# Designing a minibinder for UPF0125 protein CK424_03755 from Legionellaceae

Target sequence: MQKNTSELFCDLVYVPAGASPLVYSIPWSPQTTVADILNTSKIQQTHPETDTLAVGIFGRCVQRDTPVKPGDRIELYRPLLIDPKEKRRQIAKHK

Starting binder sequence: MKKLKKAKKLAKKVEKLLKKKYPGREVTVNVAKEDVDFDEVIFNLELLAEQIEKGEFDSDKLVAGAIYGKDGKPLIFISIIQ

This is the structural model for those sequences.
């Protein structure tokens, strides 16, 4: 917090593959949605892959039109890759 | 639904395995509750658990991530909170 301690904020967190977490502190106002937080952060400009990612709050998947509360941590869920060779080997073992 | 119950049980197993890796952190593993192929959810949870047990799961700097299904729908959600 740099200036006005009476302001309310939400956090936005995204961890791109192979990178350190990106954390944004976004001012909150009444009727703010997840979409509003994403738009204000401008993360879609720097990381356009986030346009299609699922979003959540404290580990619970939500919609982009979901209202947020002060102190919420909005999460963009980076895709986790499961090794296709391991997946195929597991299938073969069960046959 | 029986498959959803099995998926939730497996999600708790994965959550427990990750808590061992990240002691002192709050780890949450959730699954999609509808409109997904629950056989795909269960398969990915079983594979994920096996990879974590083998030390082969890449979770470097993971704070929030998901496994997406063949149709692009999110299946499994992982969150790690300090």
């Amino acid at each position: 917090m740099q200036k006005n301690t009476s302001e309310l904020f939400c956090d936005l967190v995204y961890v791109p593959a192979g990178a350190s977490p990106l954390v944004y502190s976004i001012p909150w106002s009444p009727q703010t949605t997840v979409a509003d937080i994403l738009n204000t952060s401008k993360i879609q400009q720097t990381h356009p892959e986030t346009d299609t990612l699922a979003v959540g709050i404290f580990g619970r998947c939500v919609q982009r039109d979901t209202p947020v509360k002060p102190g919420d941590r909005i999460e963009l869920y980076r895709p986790l890759l499961i090794d296709p060779k391991e997946k195929r080997r597991q299938i073969a073992k069960h046959k | 639904m029986k498959k959803l119950k099995k998926a939730k049980k497996l999600a708790k197993k994965v959550e427990k395995l990750l808590k061992k890796k990240y002691p002192g952190r709050e780890v949450t593993v959730n699954v999609a509750k509808e409109d997904v192929d629950f056989d795909e959810v269960i398969f990915n949870l079983e594979l994920l658990a096996e990879q974590i047990e083998k030390g082969e799961f890449d979770s470097d700097k993971l704070v929030a991530g998901a496994i997406y299904g063949k149709d692009g729908k999110p299946l499994i959600f992982i969150s790690i909170i300090q």

All structures and effects described here come from computational prediction, and none has been measured.

## Strands 2 and 3 and their surroundings

Computationally, the candidate carrying p.Lys54Gln and p.Tyr68Leu binds less favorably than the starting design. In strand 2, binder Tyr68 hydrogen-bonds to the backbone of target Ala54 and Tyr77 and rests against Ala54 and Pro79. Leucine, with no hydroxyl, keeps only Pro79. Binder Lys54 merely grazes the target, so the tyrosine is the likelier cause. The starting design remains the working design.

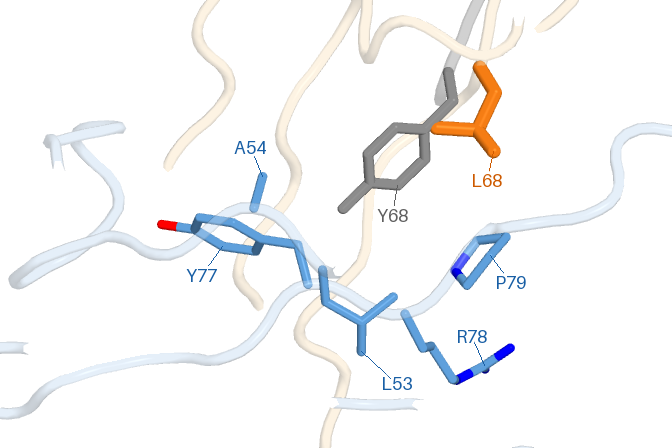
The p.Tyr68Leu site near target Ala54, Tyr77 and Pro79, with the old side chain in gray, the new one in orange and target residues in blue. Only one of the repeated predictions is pictured each time, with dashes for its possible hydrogen bonds; the description keeps to bonds found in a majority of the models.

The next candidate makes two changes, p.Leu62Lys and p.Ser79Asp, and predicted binding declines. Binder Ser79 in strand 3 hydrogen-bonds to target Glu75, whereas aspartate puts a negative charge beside that acid. Repulsion is plausible, though the new loop lysine also meets target Pro21 and the binder shifts, with its Val63 leaving target Val13 and Val15. Neither mutation is kept.

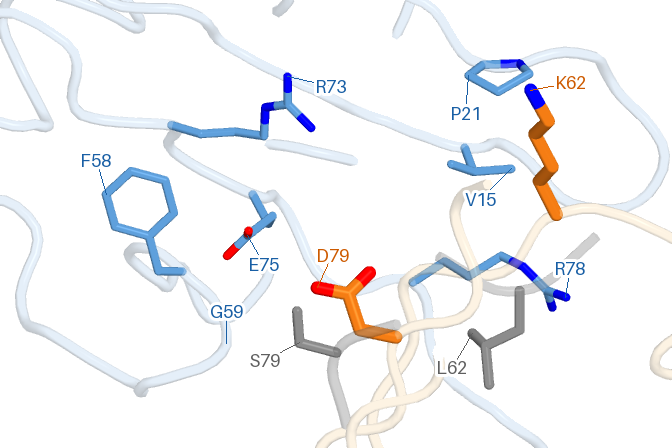
Mutations p.Ser79Asp and p.Leu62Lys, with target Pro21, Arg73 and Glu75.

The p.Phe43Asp substitution in helix 2 is predicted to enhance affinity. Binder Phe43 lies against target Lys87, while aspartate makes no lasting contact, and binder Leu62 settles onto target Leu80. An acid may suit the lysine's neighborhood better than an aromatic ring, but no salt bridge appears to confirm this. The candidate becomes the working design.

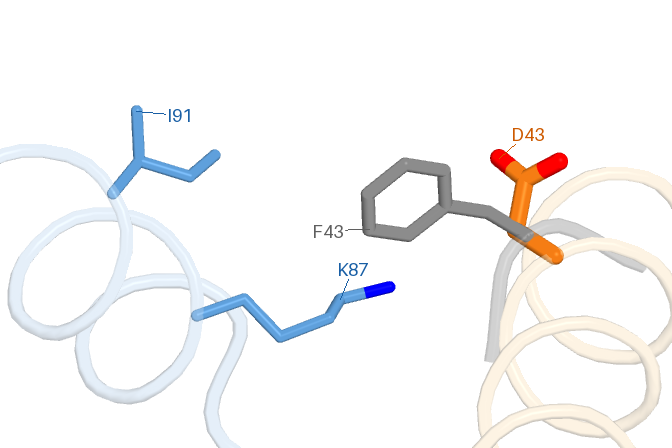
Mutation p.Phe43Asp, with target Lys87 and Ile91.

For p.Gly65Ala, the predicted binding outlook is neutral. Binder Gly65 in strand 2 only brushes target Tyr77, Arg78 and Leu80. The added methyl group reaches Arg78, while binder Leu62 loses target Leu80, perhaps an even trade. The working design keeps glycine.

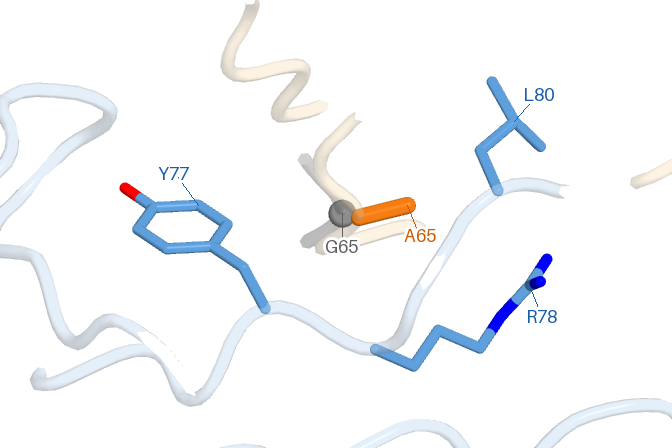
Mutation p.Gly65Ala, with target Tyr77, Arg78 and Leu80.

As a result of p.Asn44Gln, p.Val63Thr and p.Ile81Pro, computed affinity decreases. Binder Val63 touches target Val13, Val15 and Pro21 and hydrogen-bonds to Arg73, but the more polar threonine retains only Val13. Proline, which lacks a backbone NH and fits strands poorly, gives up target Phe58. Position 44 stays peripheral. Either strand mutation could be responsible, and all three are dropped.

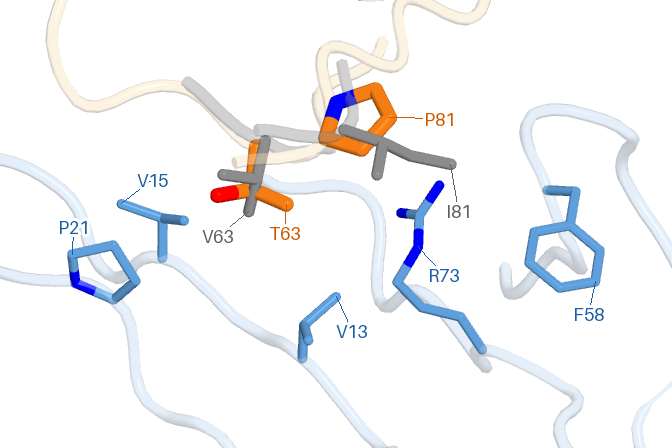
Mutations p.Val63Thr and p.Ile81Pro, with target Val13, Val15, Pro21, Phe58 and Arg73.

With p.Phe77Tyr, predicted affinity is compromised. Either ring at this strand 3 position sits against target Cys61 and Tyr77, and the hydroxyl finds no hydrogen-bond partner there. Meanwhile, binder Val63 and Ser79 lose their hydrogen bonds to target Arg73, and binder Ala64 leaves target Glu75. Accommodating the hydroxyl may disturb the neighboring strands, and phenylalanine stays.

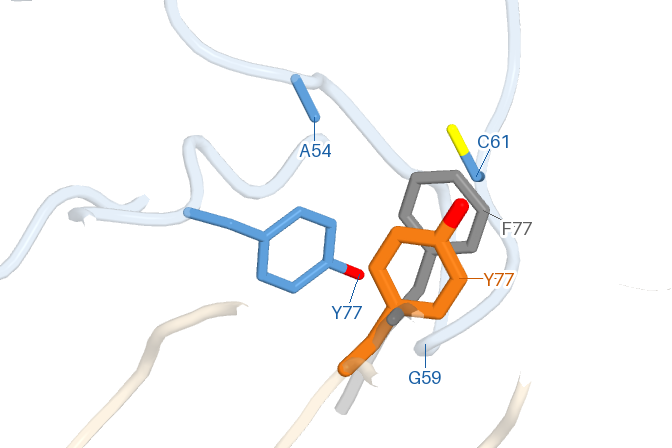
Mutation p.Phe77Tyr, with target Cys61 and Tyr77.

Computationally, the binder carrying p.Gln51Glu and p.Ile81Leu compares favorably with the working design. Glu51 in helix 2 lies more firmly against target Ile82 than glutamine does, and Leu81 keeps target Arg73 but releases Phe58. The binder repositions: its Glu26 forms a salt bridge with target Arg73 and its Ala64 pairs with the backbone of target Arg78, while its Val63 leaves target Val15 and Pro21. The new polar bonds may outweigh the lost packing. Both mutations are carried forward, their separate effects unknown.

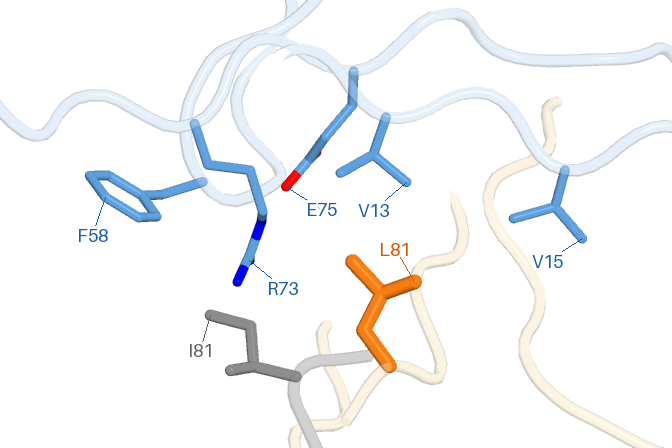
Mutation p.Ile81Leu, with target Phe58, Arg73 and Glu75.

Binder position 65 is next changed by p.Gly65Leu, and the modelled outcome is a decline. Leucine reaches target Arg78 and Leu80, and binder Ile67 takes the place of Ile78 against that target leucine. Since alanine is tolerated here, the larger side chain may crowd the spot where binder and target backbones pair. The mutation is discarded.

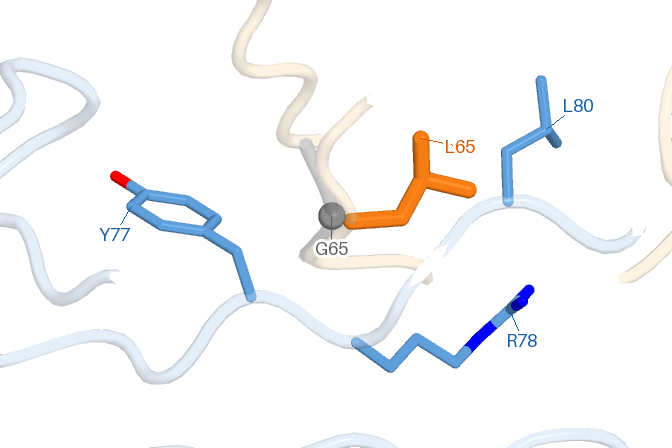
Mutation p.Gly65Leu, with target Tyr77, Arg78 and Leu80.

## Helix 2, the following loop and the strand 2 edge

Together, p.Leu48Asp, p.Lys61Leu and p.Leu62Trp are predicted to reduce affinity. Binder Leu48 covers target Ile82, but aspartate does not, and binder Leu47 comes away too. In the loop, position 61 loses a faint touch on target Ser20, while tryptophan adds target Val15 to the Pro21 contact. Uncovering hydrophobic Ile82 may cost more than the loop gains. None is retained.

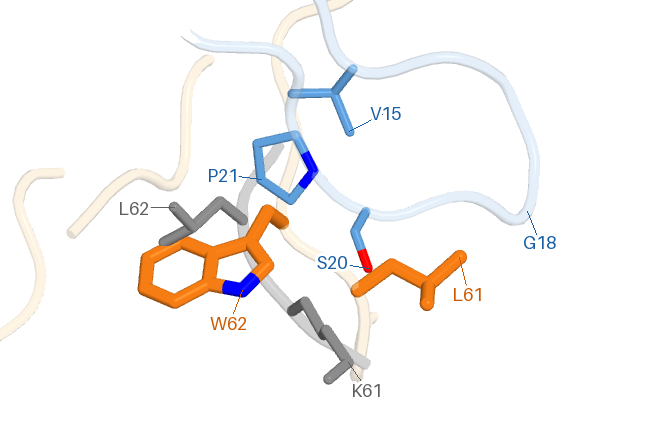
Mutations p.Leu62Trp and p.Lys61Leu, with target Val15, Ser20 and Pro21.

The computed outlook for p.Glu56Asn is neutral. Glu56, in the binder's loop, forms a salt bridge with target Lys87, and asparagine has no stable partner. The bridge seems to contribute little, as is common for charge pairs exposed to water. The working design is unchanged.

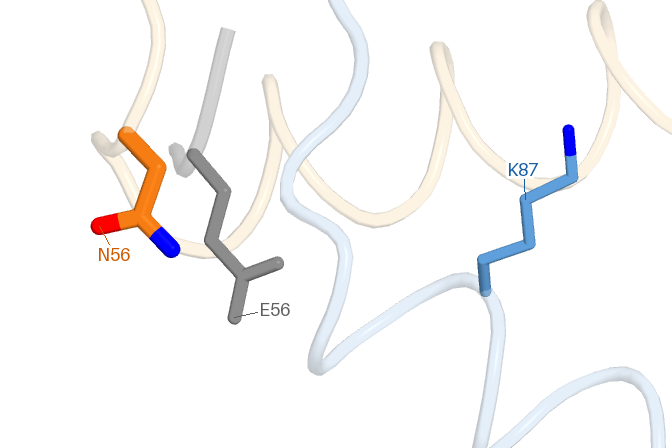
Mutation p.Glu56Asn, with target Lys87.

With p.Leu47Ala and p.Ala64Tyr, expected affinity decreases. Binder Leu47 rests on target Ile82 and Pro84, whereas alanine hardly reaches Ile82. Tyr64 keeps the backbone pairing, spreads over target Val13, Val15, Glu75 and Tyr77, and hydrogen-bonds to Arg73. However, binder Glu26 and Leu81 both lose that arginine. The tyrosine may displace useful partners, or the shortened helix side chain may be the cost. Both are set aside.

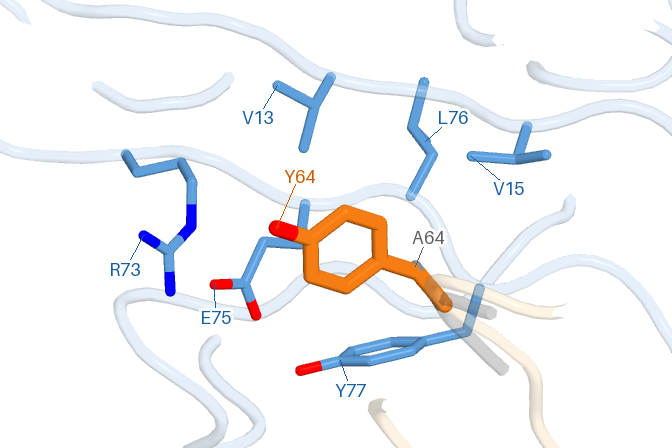
Mutation p.Ala64Tyr, with target Val13, Val15, Arg73, Glu75 and Tyr77.

Under p.Leu48Ile and p.Ile78Leu, predicted affinity is essentially unaltered. Isoleucine at binder position 48 still covers target Ile82, and leucine at binder position 78 in strand 3 has a lighter touch on target Leu80. Both swaps preserve size and hydrophobicity, which probably explains the tolerance. The working design stays as it is.

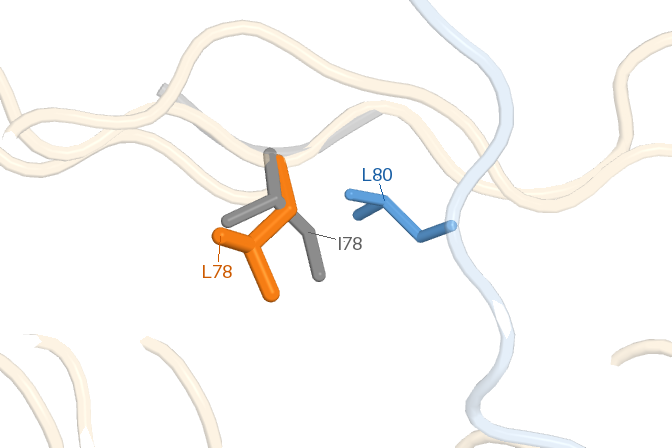
Mutation p.Ile78Leu, with target Leu80.

Computationally, the candidate with p.Leu48Arg and p.Glu56Asp binds less well than the working design. Binder positions 47 and 48 both lose target Ile82, and the shorter acid no longer bridges to target Lys87. Asparagine removes that bridge without penalty, so suspicion falls on the exposed Ile82, though aspartate could have a cost of its own. Neither is adopted.

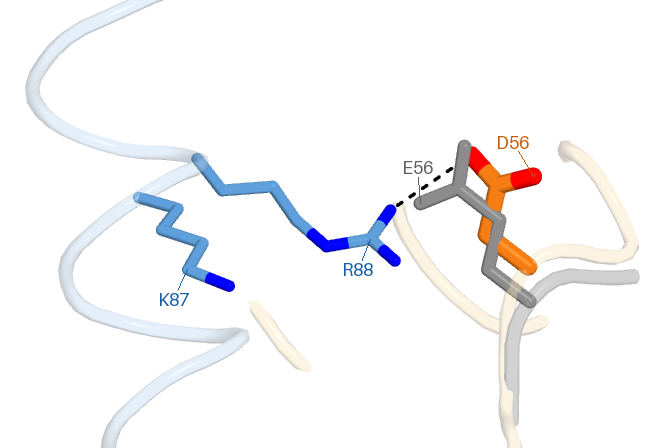
Mutation p.Glu56Asp, with target Lys87 and Arg88.

Another candidate combines p.Ala32Glu, p.Phe38Leu and p.Gly65Leu, and modelled binding declines. Binder Glu32 only skims target Cys61, and position 38 stays out of contact. Leu65 meets target Arg78, which also gains a salt bridge from binder Asp58, but binder Ile67 trades target Ile82 for Leu80. The result echoes p.Gly65Leu alone, suggesting crowding again, and the set is dropped.

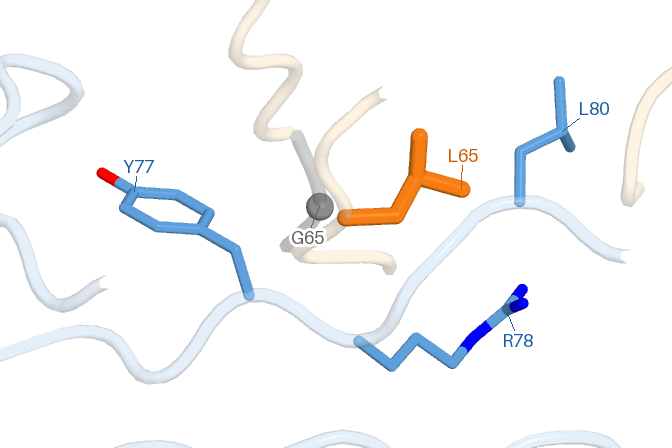
Mutation p.Gly65Leu, with target Tyr77, Arg78 and Leu80.

The substitutions p.Asn44Tyr, p.Leu48Lys and p.Glu51Arg are predicted to be neutral for affinity. Binder positions 47, 48 and 51 all release target Ile82. In exchange, binder Tyr44 and Leu47 meet target Glu86, binder Arg51 forms a salt bridge with target Asp83, and binder Asp43 forms one with target Lys93. These gains may offset the hydrophobic loss. The working design does not change.

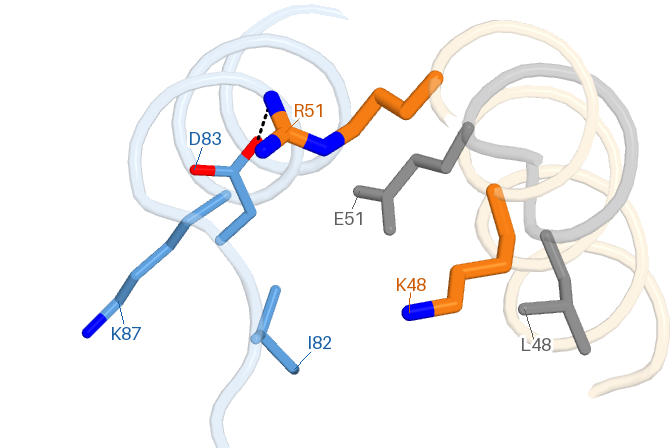
Mutations p.Glu51Arg and p.Leu48Lys, with target Ile82, Asp83 and Lys87.

## Across the sheet and helix 2

For p.Glu26Lys with p.Ala64Ser, the computed binding outlook is negative. Reversing the charge at binder position 26 in strand 1 removes the salt bridge to target Arg73. Ser64 preserves the backbone pairing with target Arg78, so the lost bridge is the more visible explanation, although a polar group near target Val15 may also matter. Both are discarded.

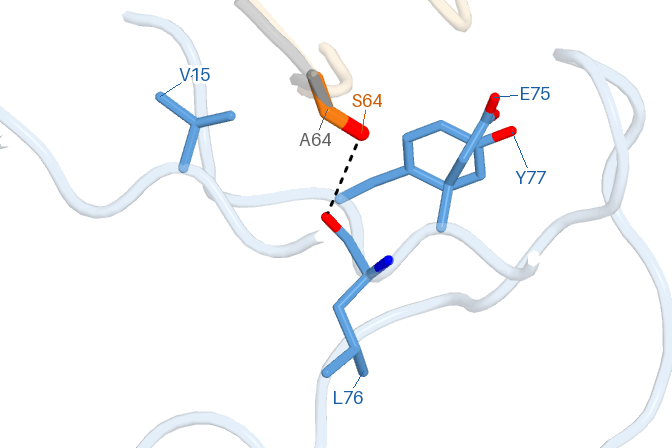
Mutation p.Ala64Ser, with target Val15, Glu75 and Tyr77.

As a result of p.Leu47Met, p.Leu62Gln and p.Gly65Ala, predicted affinity increases. Flexible Met47 keeps target Ile82 but not Pro84, Gln62 meets target Pro21 as leucine does, and Ala65 adds target Arg78. Binder Ile67 replaces Ile78 against target Leu80. These modest changes do not clearly explain the gain, and alanine alone was neutral in an earlier background. All three enter the working design.

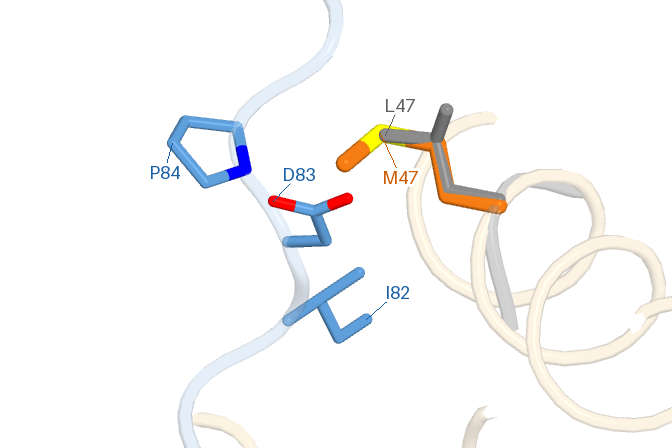
Mutation p.Leu47Met, with target Ile82, Asp83 and Pro84.

With p.Tyr68Phe and p.Leu81Phe, predicted affinity is severely compromised. Without its hydroxyl, binder residue 68 loses the hydrogen bonds to the backbone of target Ala54 and Tyr77, and touches only Pro79. Phe81 adds target Val13 and Glu75 to its Arg73 contact, although its bulk could also be a burden. The parallel with p.Tyr68Leu points to the hydroxyl, but neither candidate isolates it. Both mutations are dropped.

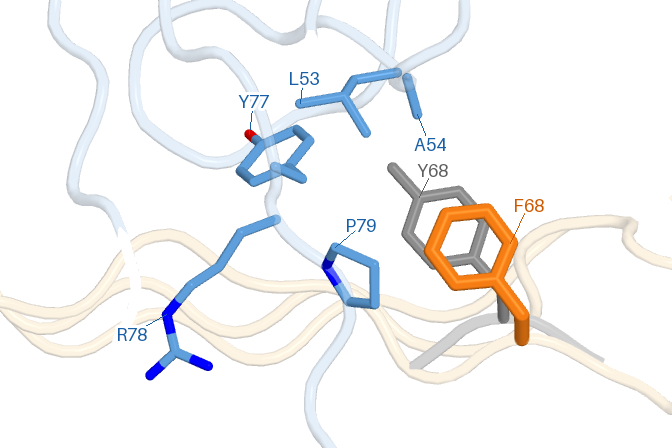
Mutation p.Tyr68Phe, with target Ala54, Tyr77 and Pro79.

## The resulting complex

The best design overall carries p.Phe43Asp, p.Leu47Met, p.Gln51Glu, p.Leu62Gln, p.Gly65Ala and p.Ile81Leu. It is predicted to bind far better than the starting design, with a confidently modelled interface.

Final binder sequence: MKKLKKAKKLAKKVEKLLKKKYPGREVTVNVAKEDVDFDEVIDNLEMLAEEIEKGEFDSDKQVAAAIYGKDGKPLIFISILQ

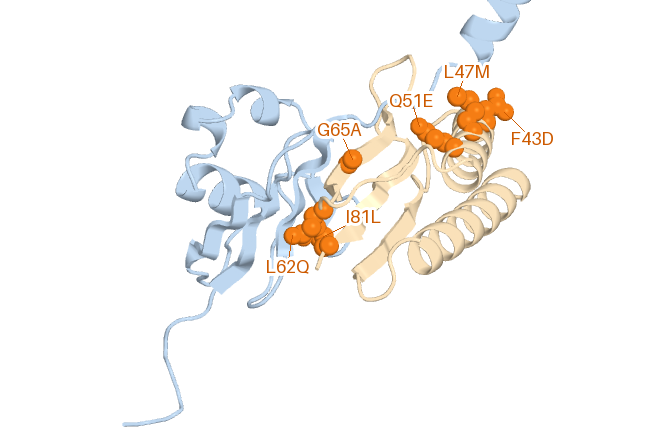
The whole final complex, with the target in pale blue, the binder in pale orange and side chains that differ from the start as orange spheres.

## What the target wants from a binder

The predictions favor a binder strand that pairs with the backbone of target Arg78 and Leu80, here through Ala64 and Ala66. Small side chains suit this stretch: glycine or alanine works at position 65 while leucine fares worse, and candidates replacing Ala64 with tyrosine or serine also decline.

Beside that strand, the models favor tyrosine at binder position 68, whose hydroxyl can reach the target backbone at Ala54 and Tyr77. At binder position 77 they prefer phenylalanine, without a hydroxyl, against target Cys61 and Tyr77. Target Arg73 is well served by an acid at binder position 26 and leucine at 81.

Target Leu80 and Ile82 appear to want hydrophobic cover, supplied by binder Phe57, Ile67 and Met47. A charge at binder position 48 accompanies weaker predicted binding unless new contacts form elsewhere. Nearby, aspartate is favored over phenylalanine at binder position 43, and the salt bridge from Glu56 seems dispensable.

The predictions also caution against an acid facing target Glu75, proline in strand 3, and bulky residues chosen simply to touch more of the target. Many of these preferences rest on mutations made together, so they are less certain than those from single changes.